# Substitutions in a Minibinder Against an Actinomycetota ATP/GTP-Binding Protein

The target was an ATP/GTP-binding protein from Actinomycetota, possibly a single domain of it.

Target sequence: MLAQQAIASMNLRPISIGIVPEDRPGSVGLVGMPVWLWASSPDAQSWGPITRSASASGVTVTATAKVQRVRWQMGDGAVVVCAGPGTAYEDRFGKSDSPTCGYTYSKPGTYTVQAETQWSVAWSGMGQSGTIPVTLNQATTITVGELQVLTTG

Starting binder sequence: RDFTLRLRGPDDDEGGGEYDAGQVLDVLQRHFPDISEAELRRVVRENADEFRDLFRDDGPQEVRARLV

Folding the sequences together gives this model.
């Protein structure tokens, strides 16, 4: 199908996951502390918009793809749905919750965080038009500990 | 006023990680909202070696410290 050929030529990619606490060895997040989620350096192929055409036998189909949302599976059974690419964490934000895309774990654990990018591809051609959903996935792992404060009084 | 700080990892076994004084401060601020940020920073500063030891693989599981 020409719409599928146009989509294939886009070479869509899943997002690169931005996350704090960091998903590197030796980094430990904490129960009760904000987790920030975002798309690192989003571009036309990982976020859109991107437009491509395909032609055959005098017929041309043009398709435009853009991410509609990211469905974040947090590894503890929770799902966070974010409409935008999130906000990249910077040290100046300190202990604040993400203004756009965040979560807070209630139990310590090692969690696989999966970002499911849900694209919508609008196409037109041959006197017709439509929308094709495309889903791409990326995953990472974070470690969450618990820093407990106990009082004697 | 005293408190005990304890770090638990996901399995109780490998609870070590990188020490981050800012994370410790954040937890204390959330637990003691009635105590000023300046005083809590003092407590973190004065107990930094002991709190850092908490994040070591072979360190203590708990550290006792004093507030005002």
């Amino acid at each position: 199908m020409l719409a599928q050929q146009a989509i294939a030529s886009m070479n869509l990619r899943p997002i690169s996951i931005g996350i704090v606490p960091e998903d590197r060895p030796g980094s430990v997040g904490l129960v009760g502390m904000p987790v920030w989620l975002w798309a690192s350096s989003p571009d036309a192929q990982s976020w859109g918009p991107i437009t491509r055409s395909a032609s055959a036998s005098g017929v041309t189909v043009t398709a435009t793809a853009k991410v509609q949302r990211v469905r974040w599976q947090m590894g503890d059974g929770a799902v966070v749905v974010c409409a935008g690419p999130g906000t990249a964490y910077e040290d100046r934000f300190g202990k604040s919750d993400s203004p756009t895309c965040g979560y807070t774990y209630s139990k310590p654990g090692t969690y696989t965080v999966q970002a499911e990018t849900q694209w919508s591809v609008a196409w037109s051609g041959m006197g017709q038009s439509g929308t094709i959903p495309v889903t791409l996935n990326q995953a990472t792992t974070i470690t969450v500990g618990e820093l407990q404060v106990l009082t004697t009084g | 006023r005293d408190f005990t700080l304890r770090l638990r990892g996901p399995d109780d076994d490998e609870g070590g990680g990188e020490y981050d004084a800012g994370q410790v401060l954040d937890v204390l601020q959330r637990h003691f909202p009635d105590i000023s940020e300046a005083e809590l920073r003092r407590v973190v500063r004065e107990n930094a070696d002991e709190f850092r030891d908490l994040f070591r693989d072979d360190g203590p599981q708990e550290v006792r410290a004093r507030l005002v």

Every structure and binding effect described here was predicted by computation, not measured.

## Round 1: H31E

The substitution H31E, in the binder's first helix, left predicted affinity essentially unchanged. The starting design could not be placed reliably on the target. In the variant, Glu31 lay against the target's Val149, but this brought no evident advantage, and the starting design remained the running best.

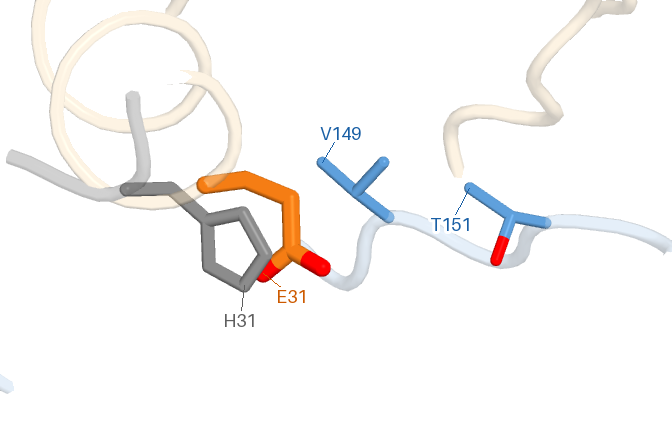
H31E beside the target's Val149 and Thr151, with the old side chain in gray, the new one in orange and target residues in blue. Each close-up shows one of several predicted models, with close polar atoms joined by dashes; the discussion ignores those that don't recur across predictions.

## Round 2: H31T

With H31T, predicted affinity again stayed about level. Thr31 also rested on the target's Val149, suggesting that side chains of different size and charge could reach this residue without much benefit. The substitution was not kept.

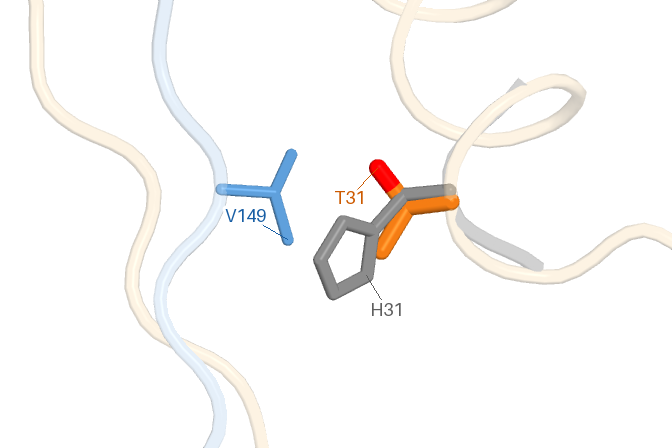
H31T near the target's Val149, with the old binder superimposed on the new pose.

## Round 3: L5K

L5K, in the binder's first strand, lowered predicted affinity. It exchanged a hydrophobic side chain for a charged one, but neither design had a dependable binding mode, so contacts could not explain the loss. Leu5 was retained.

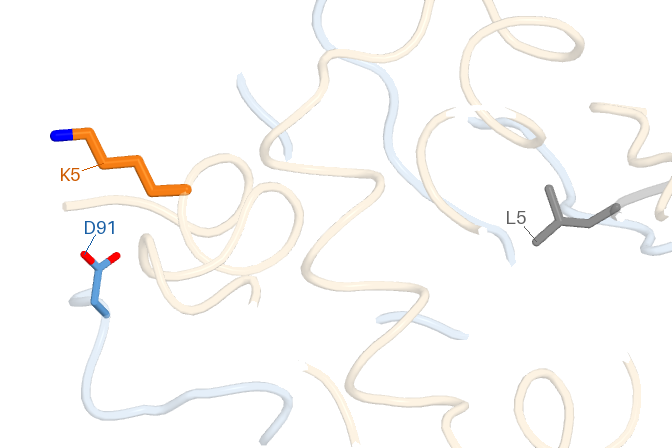
L5K and the target's Asp91, with the old binder superimposed on the new pose.

## Round 4: F32K

Predicted affinity was also lower for F32K, in the loop after the binder's first helix. The placement was uncertain both before and after, leaving open whether the aromatic ring had served the binder's fold or the interface. Phe32 stayed.

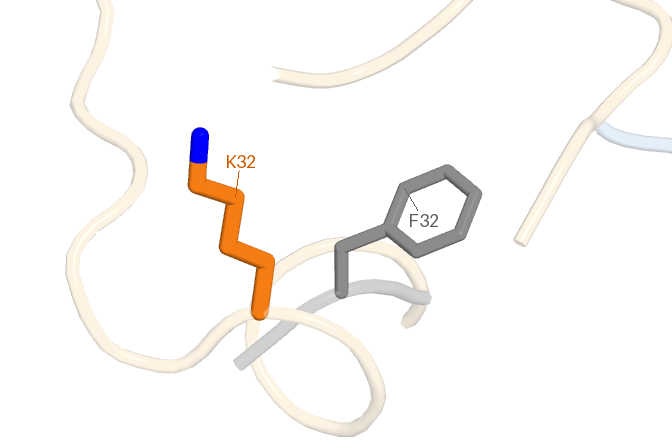
F32K with the old binder superimposed on the new pose and no target residue close enough to draw.

## Round 5: G17L

G17L, in a binder loop, gave a much higher predicted affinity. The binder now adopted a defined position, with Leu17 against Val28 in a target loop. Glycine has no side chain and leaves the backbone very flexible, so leucine plausibly both supplied a hydrophobic anchor and steadied the loop. This variant became the running best.

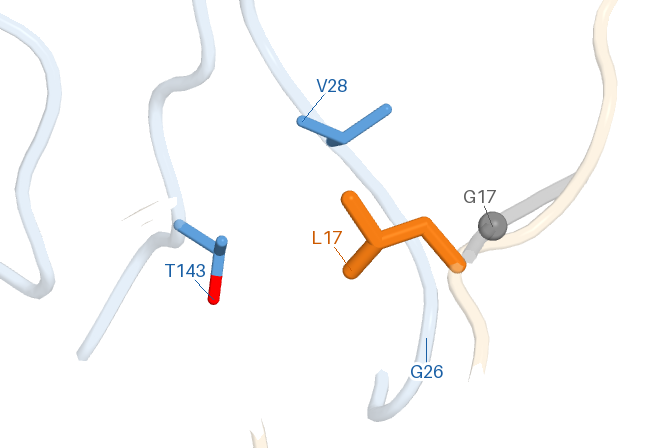
G17L among the target's Gly26, Val28 and Thr143.

## Round 6: L5R

Predicted affinity fell sharply with L5R. In the running best, the binder's Leu5 leaned on Leu147 in a target strand, whereas the arginine variant could no longer be placed reliably. Burying a charge against leucine is costly, which suggested a need for a nonpolar side chain here, consistent with the earlier lysine result. The variant was discarded.

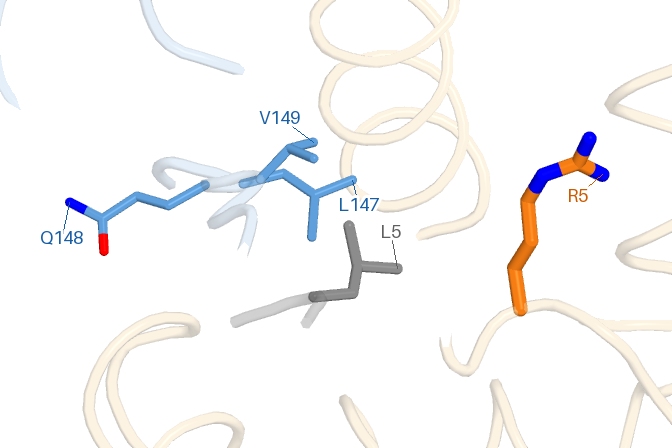
L5R beside the target's Leu147, Gln148 and Val149, with the variant superimposed on the earlier pose.

## Round 7: L7H

L7H, further along the same binder strand, made predicted affinity much lower. Leu7 had also touched the target's Leu147, and with histidine the binding mode became uncertain. A polar, rigid ring was probably a poor replacement in this leucine-to-leucine contact, and Leu7 was kept.

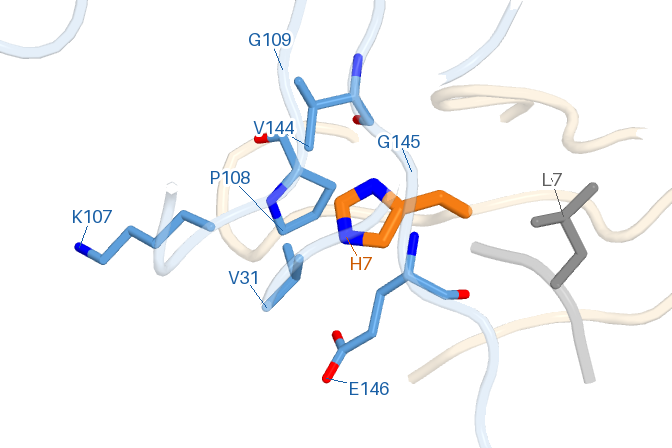
L7H superimposed on the earlier pose, near target residues including Val31, Val144, Gly145 and Glu146.

## Round 8: G9L and H31E

Made together, G9L and H31E raised predicted affinity. In a binder loop, Gly9 had grazed the target's Pro108 and Gly145, while Leu9 only brushed Val28 and Gly145. Glu31, like His31, lay on the target's Val149. Elsewhere, the binder's Asp12 gained a hydrogen bond to the target's Thr110, and the binder's Leu17 extended its contact to Gly26.

H31E had been neutral alone, but in a different background, and G9L was never tried separately, so neither could be given the credit. Both passed into the new running best.

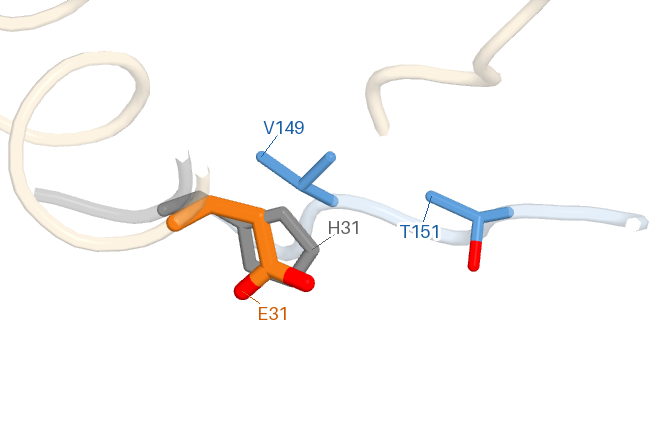
H31E, one of the paired substitutions, beside the target's Val149 and Thr151.

## Round 9: L17I

L17I made little difference to predicted affinity. Isoleucine met the same target residues as leucine, Gly26 and Val28, although the binder's Phe55 lost its contact with Val28. The site appeared to accept either branching pattern in a hydrophobic side chain of this size. The running best kept Leu17.

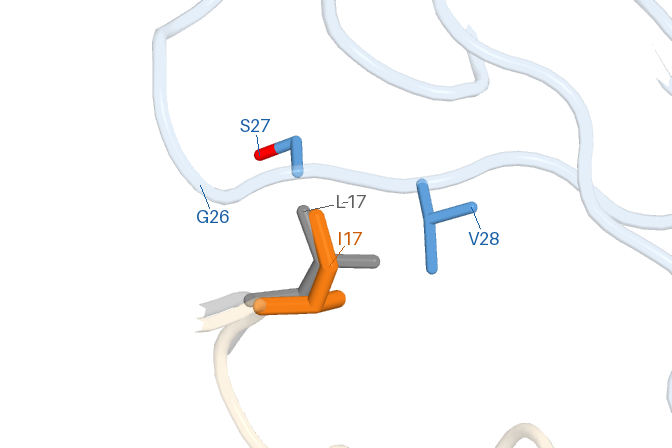
L17I beside the target's Gly26, Ser27 and Val28.

## Round 10: F55V

The substitution F55V, in the binder's second helix, resulted in lower predicted affinity and was dropped. Phe55 had reached the target's Val28, whereas the shorter valine made no lasting contact with the target. Because the same contact had vanished without penalty in round 9, lost reach was probably only part of the cause; the ring may also have supported the binder's own packing.

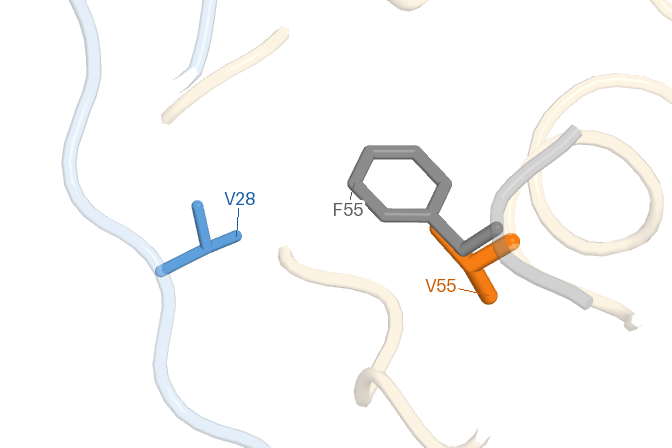
F55V and the target's Val28.

## Round 11: L7Y

Predicted affinity was far lower with L7Y. Tyr7 kept leucine's contact with the target's Leu147 and also touched Gly145 and Glu146. However, the binder's Arg6 moved from the target's Gln148 to Leu150, while the binder's Glu18 and Phe55 stopped resting against Gly26 and Val28, respectively. The bulky ring seemed to have enlarged its own footprint by disturbing the surrounding fit. Leu7 remained.

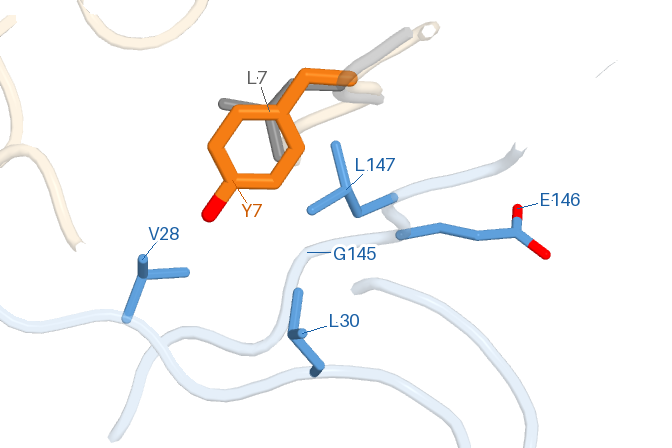
L7Y among the target's Val28, Leu30, Gly145, Glu146 and Leu147.

## Round 12: R6N

R6N, in the binder's first strand, lowered predicted affinity. Arg6 had shared a backbone hydrogen bond with the target's Gln148, while its side chain lay along that residue and hydrogen-bonded to it as well. Asn6 preserved only the backbone bond, presumably being too short to cover the target strand. It was not adopted.

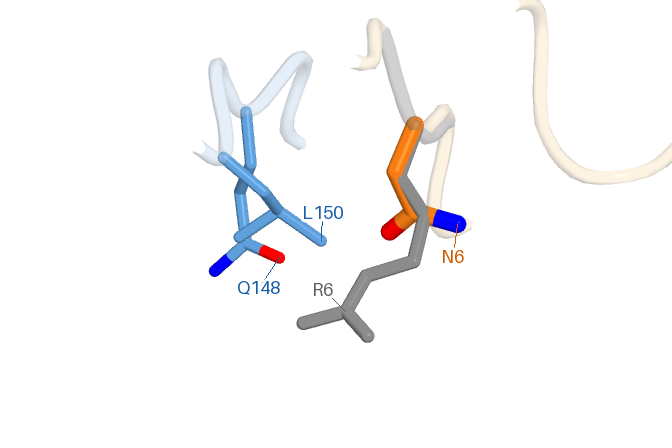
R6N beside the target's Gln148 and Leu150.

## Round 13: R6Y

For R6Y, predicted affinity was comparable to that of the running best, which was retained. Tyr6 kept the backbone bond to the target's Gln148 and traded arginine's side-chain interactions for contact with Leu150. Taken with the asparagine result, this suggested that the position needed enough size to lie across the target strand, but not necessarily a positive charge.

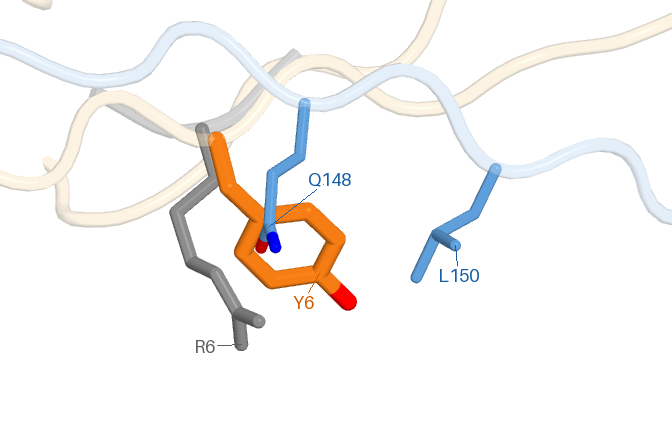
R6Y beside the target's Gln148 and Leu150.

## Round 14: V24E

A large drop in predicted affinity followed V24E, in the binder's first helix. Both valine and glutamate touched the target's Leu147, so the difference probably lay in chemistry. A carboxylate in this hydrophobic cluster would shed water without gaining a charged partner. Val24 was kept.

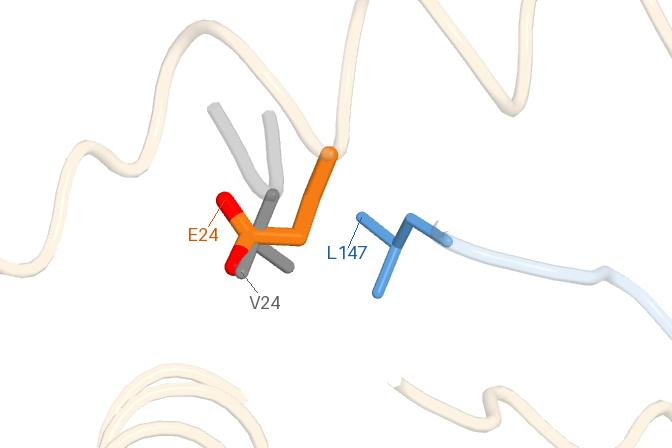
V24E against the target's Leu147.

## Round 15: L7E

L7E left predicted affinity much lower and was discarded. Where the binder's Leu7 had sat against the target's Leu147, the glutamate variant had no reliable placement. Histidine, tyrosine and glutamate had now all fared badly here, implying a preference for a wholly nonpolar side chain of moderate size.

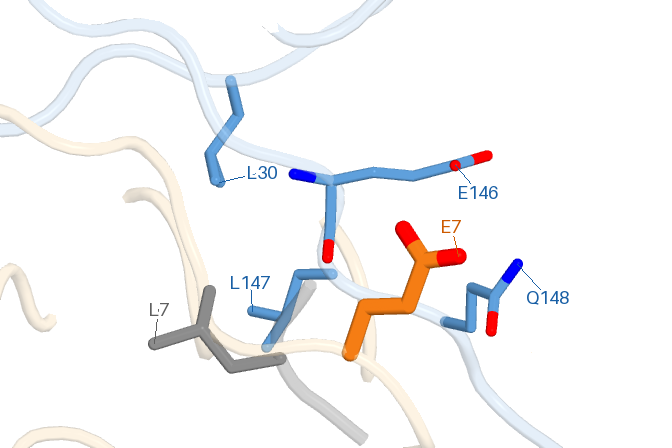
L7E superimposed on the earlier pose, near the target's Leu30, Glu146, Leu147 and Gln148.

## Round 16: D26F

With D26F, in the binder's first helix, predicted affinity was much higher. Asp26 had touched the target's Met33 and Lys95 and formed a salt bridge with the lysine. Phe26 kept contact with both and spread onto Gly32 and Pro34, a largely nonpolar loop surface that probably suited an aromatic ring better than a carboxylate.

The binder's Asp20 took over the salt bridge to Lys95, which may have offset the removal of Asp26. The binder's Leu5 and Gln23 also gained contacts with the target's Val149 and Met33, respectively, while the Asp12 hydrogen bond to the target's Thr110 disappeared. This variant became the running best.

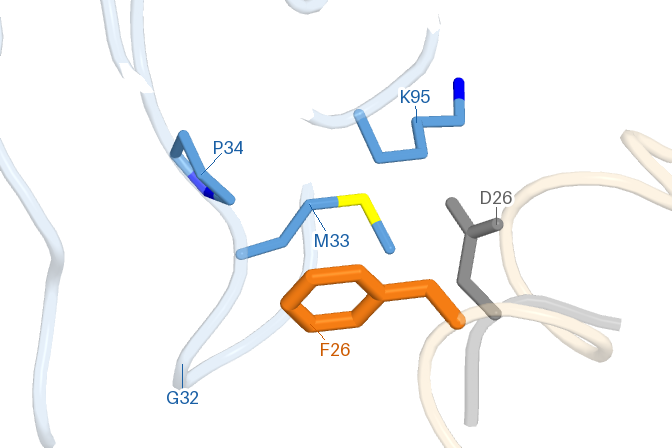
D26F against the target's Gly32, Met33, Pro34 and Lys95.

## The final design

The best design overall carried G9L, G17L, D26F and H31E. Its predicted affinity was far higher than that of the starting design, and its interface was modelled with confidence.

Final binder sequence: RDFTLRLRLPDDDEGGLEYDAGQVLFVLQREFPDISEAELRRVVRENADEFRDLFRDDGPQEVRARLV

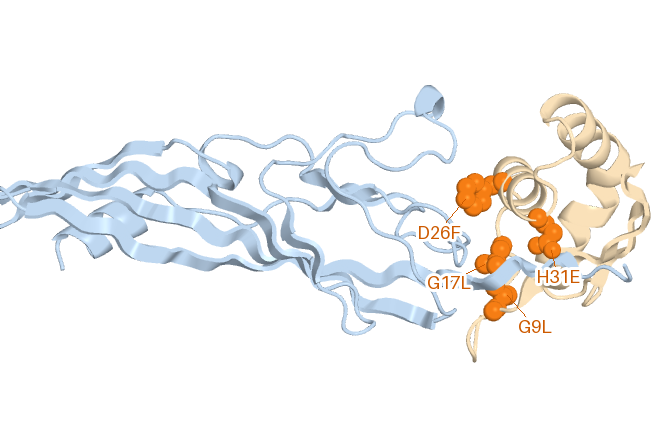
The final complex, with the target in pale blue, the binder in pale orange and side chains that differ from the start as orange spheres.

## What the predictions favored

The predictions favored a binder strand paired with the target's strand, through backbone hydrogen bonds from binder Thr4, Arg6 and Arg8 to target Leu150, Gln148 and Glu146, respectively. Binder position 6 did best with a large side chain, arginine or tyrosine. Alongside, the target's Leu147 was covered by the binder's Leu5, Leu7, Val24 and Val27, and its Val149 by Phe3, Leu5, Leu28, Glu31 and Phe32. This cluster called for nonpolar side chains, although position 31 was permissive.

The largest predicted gains came from hydrophobic side chains facing the target's loop. Binder position 17 suited leucine or isoleucine against Gly26 and Val28, and position 26 suited phenylalanine over Gly32, Met33 and Pro34. Salt bridges joined the binder's Arg8, Glu18 and Asp20 to the target's Glu146, Arg24 and Lys95, respectively, though their individual value was not tested.

The predictions argued against charge at binder positions 5, 7, 24 and 32, histidine or tyrosine at position 7, and shortening the side chains at positions 6 and 55.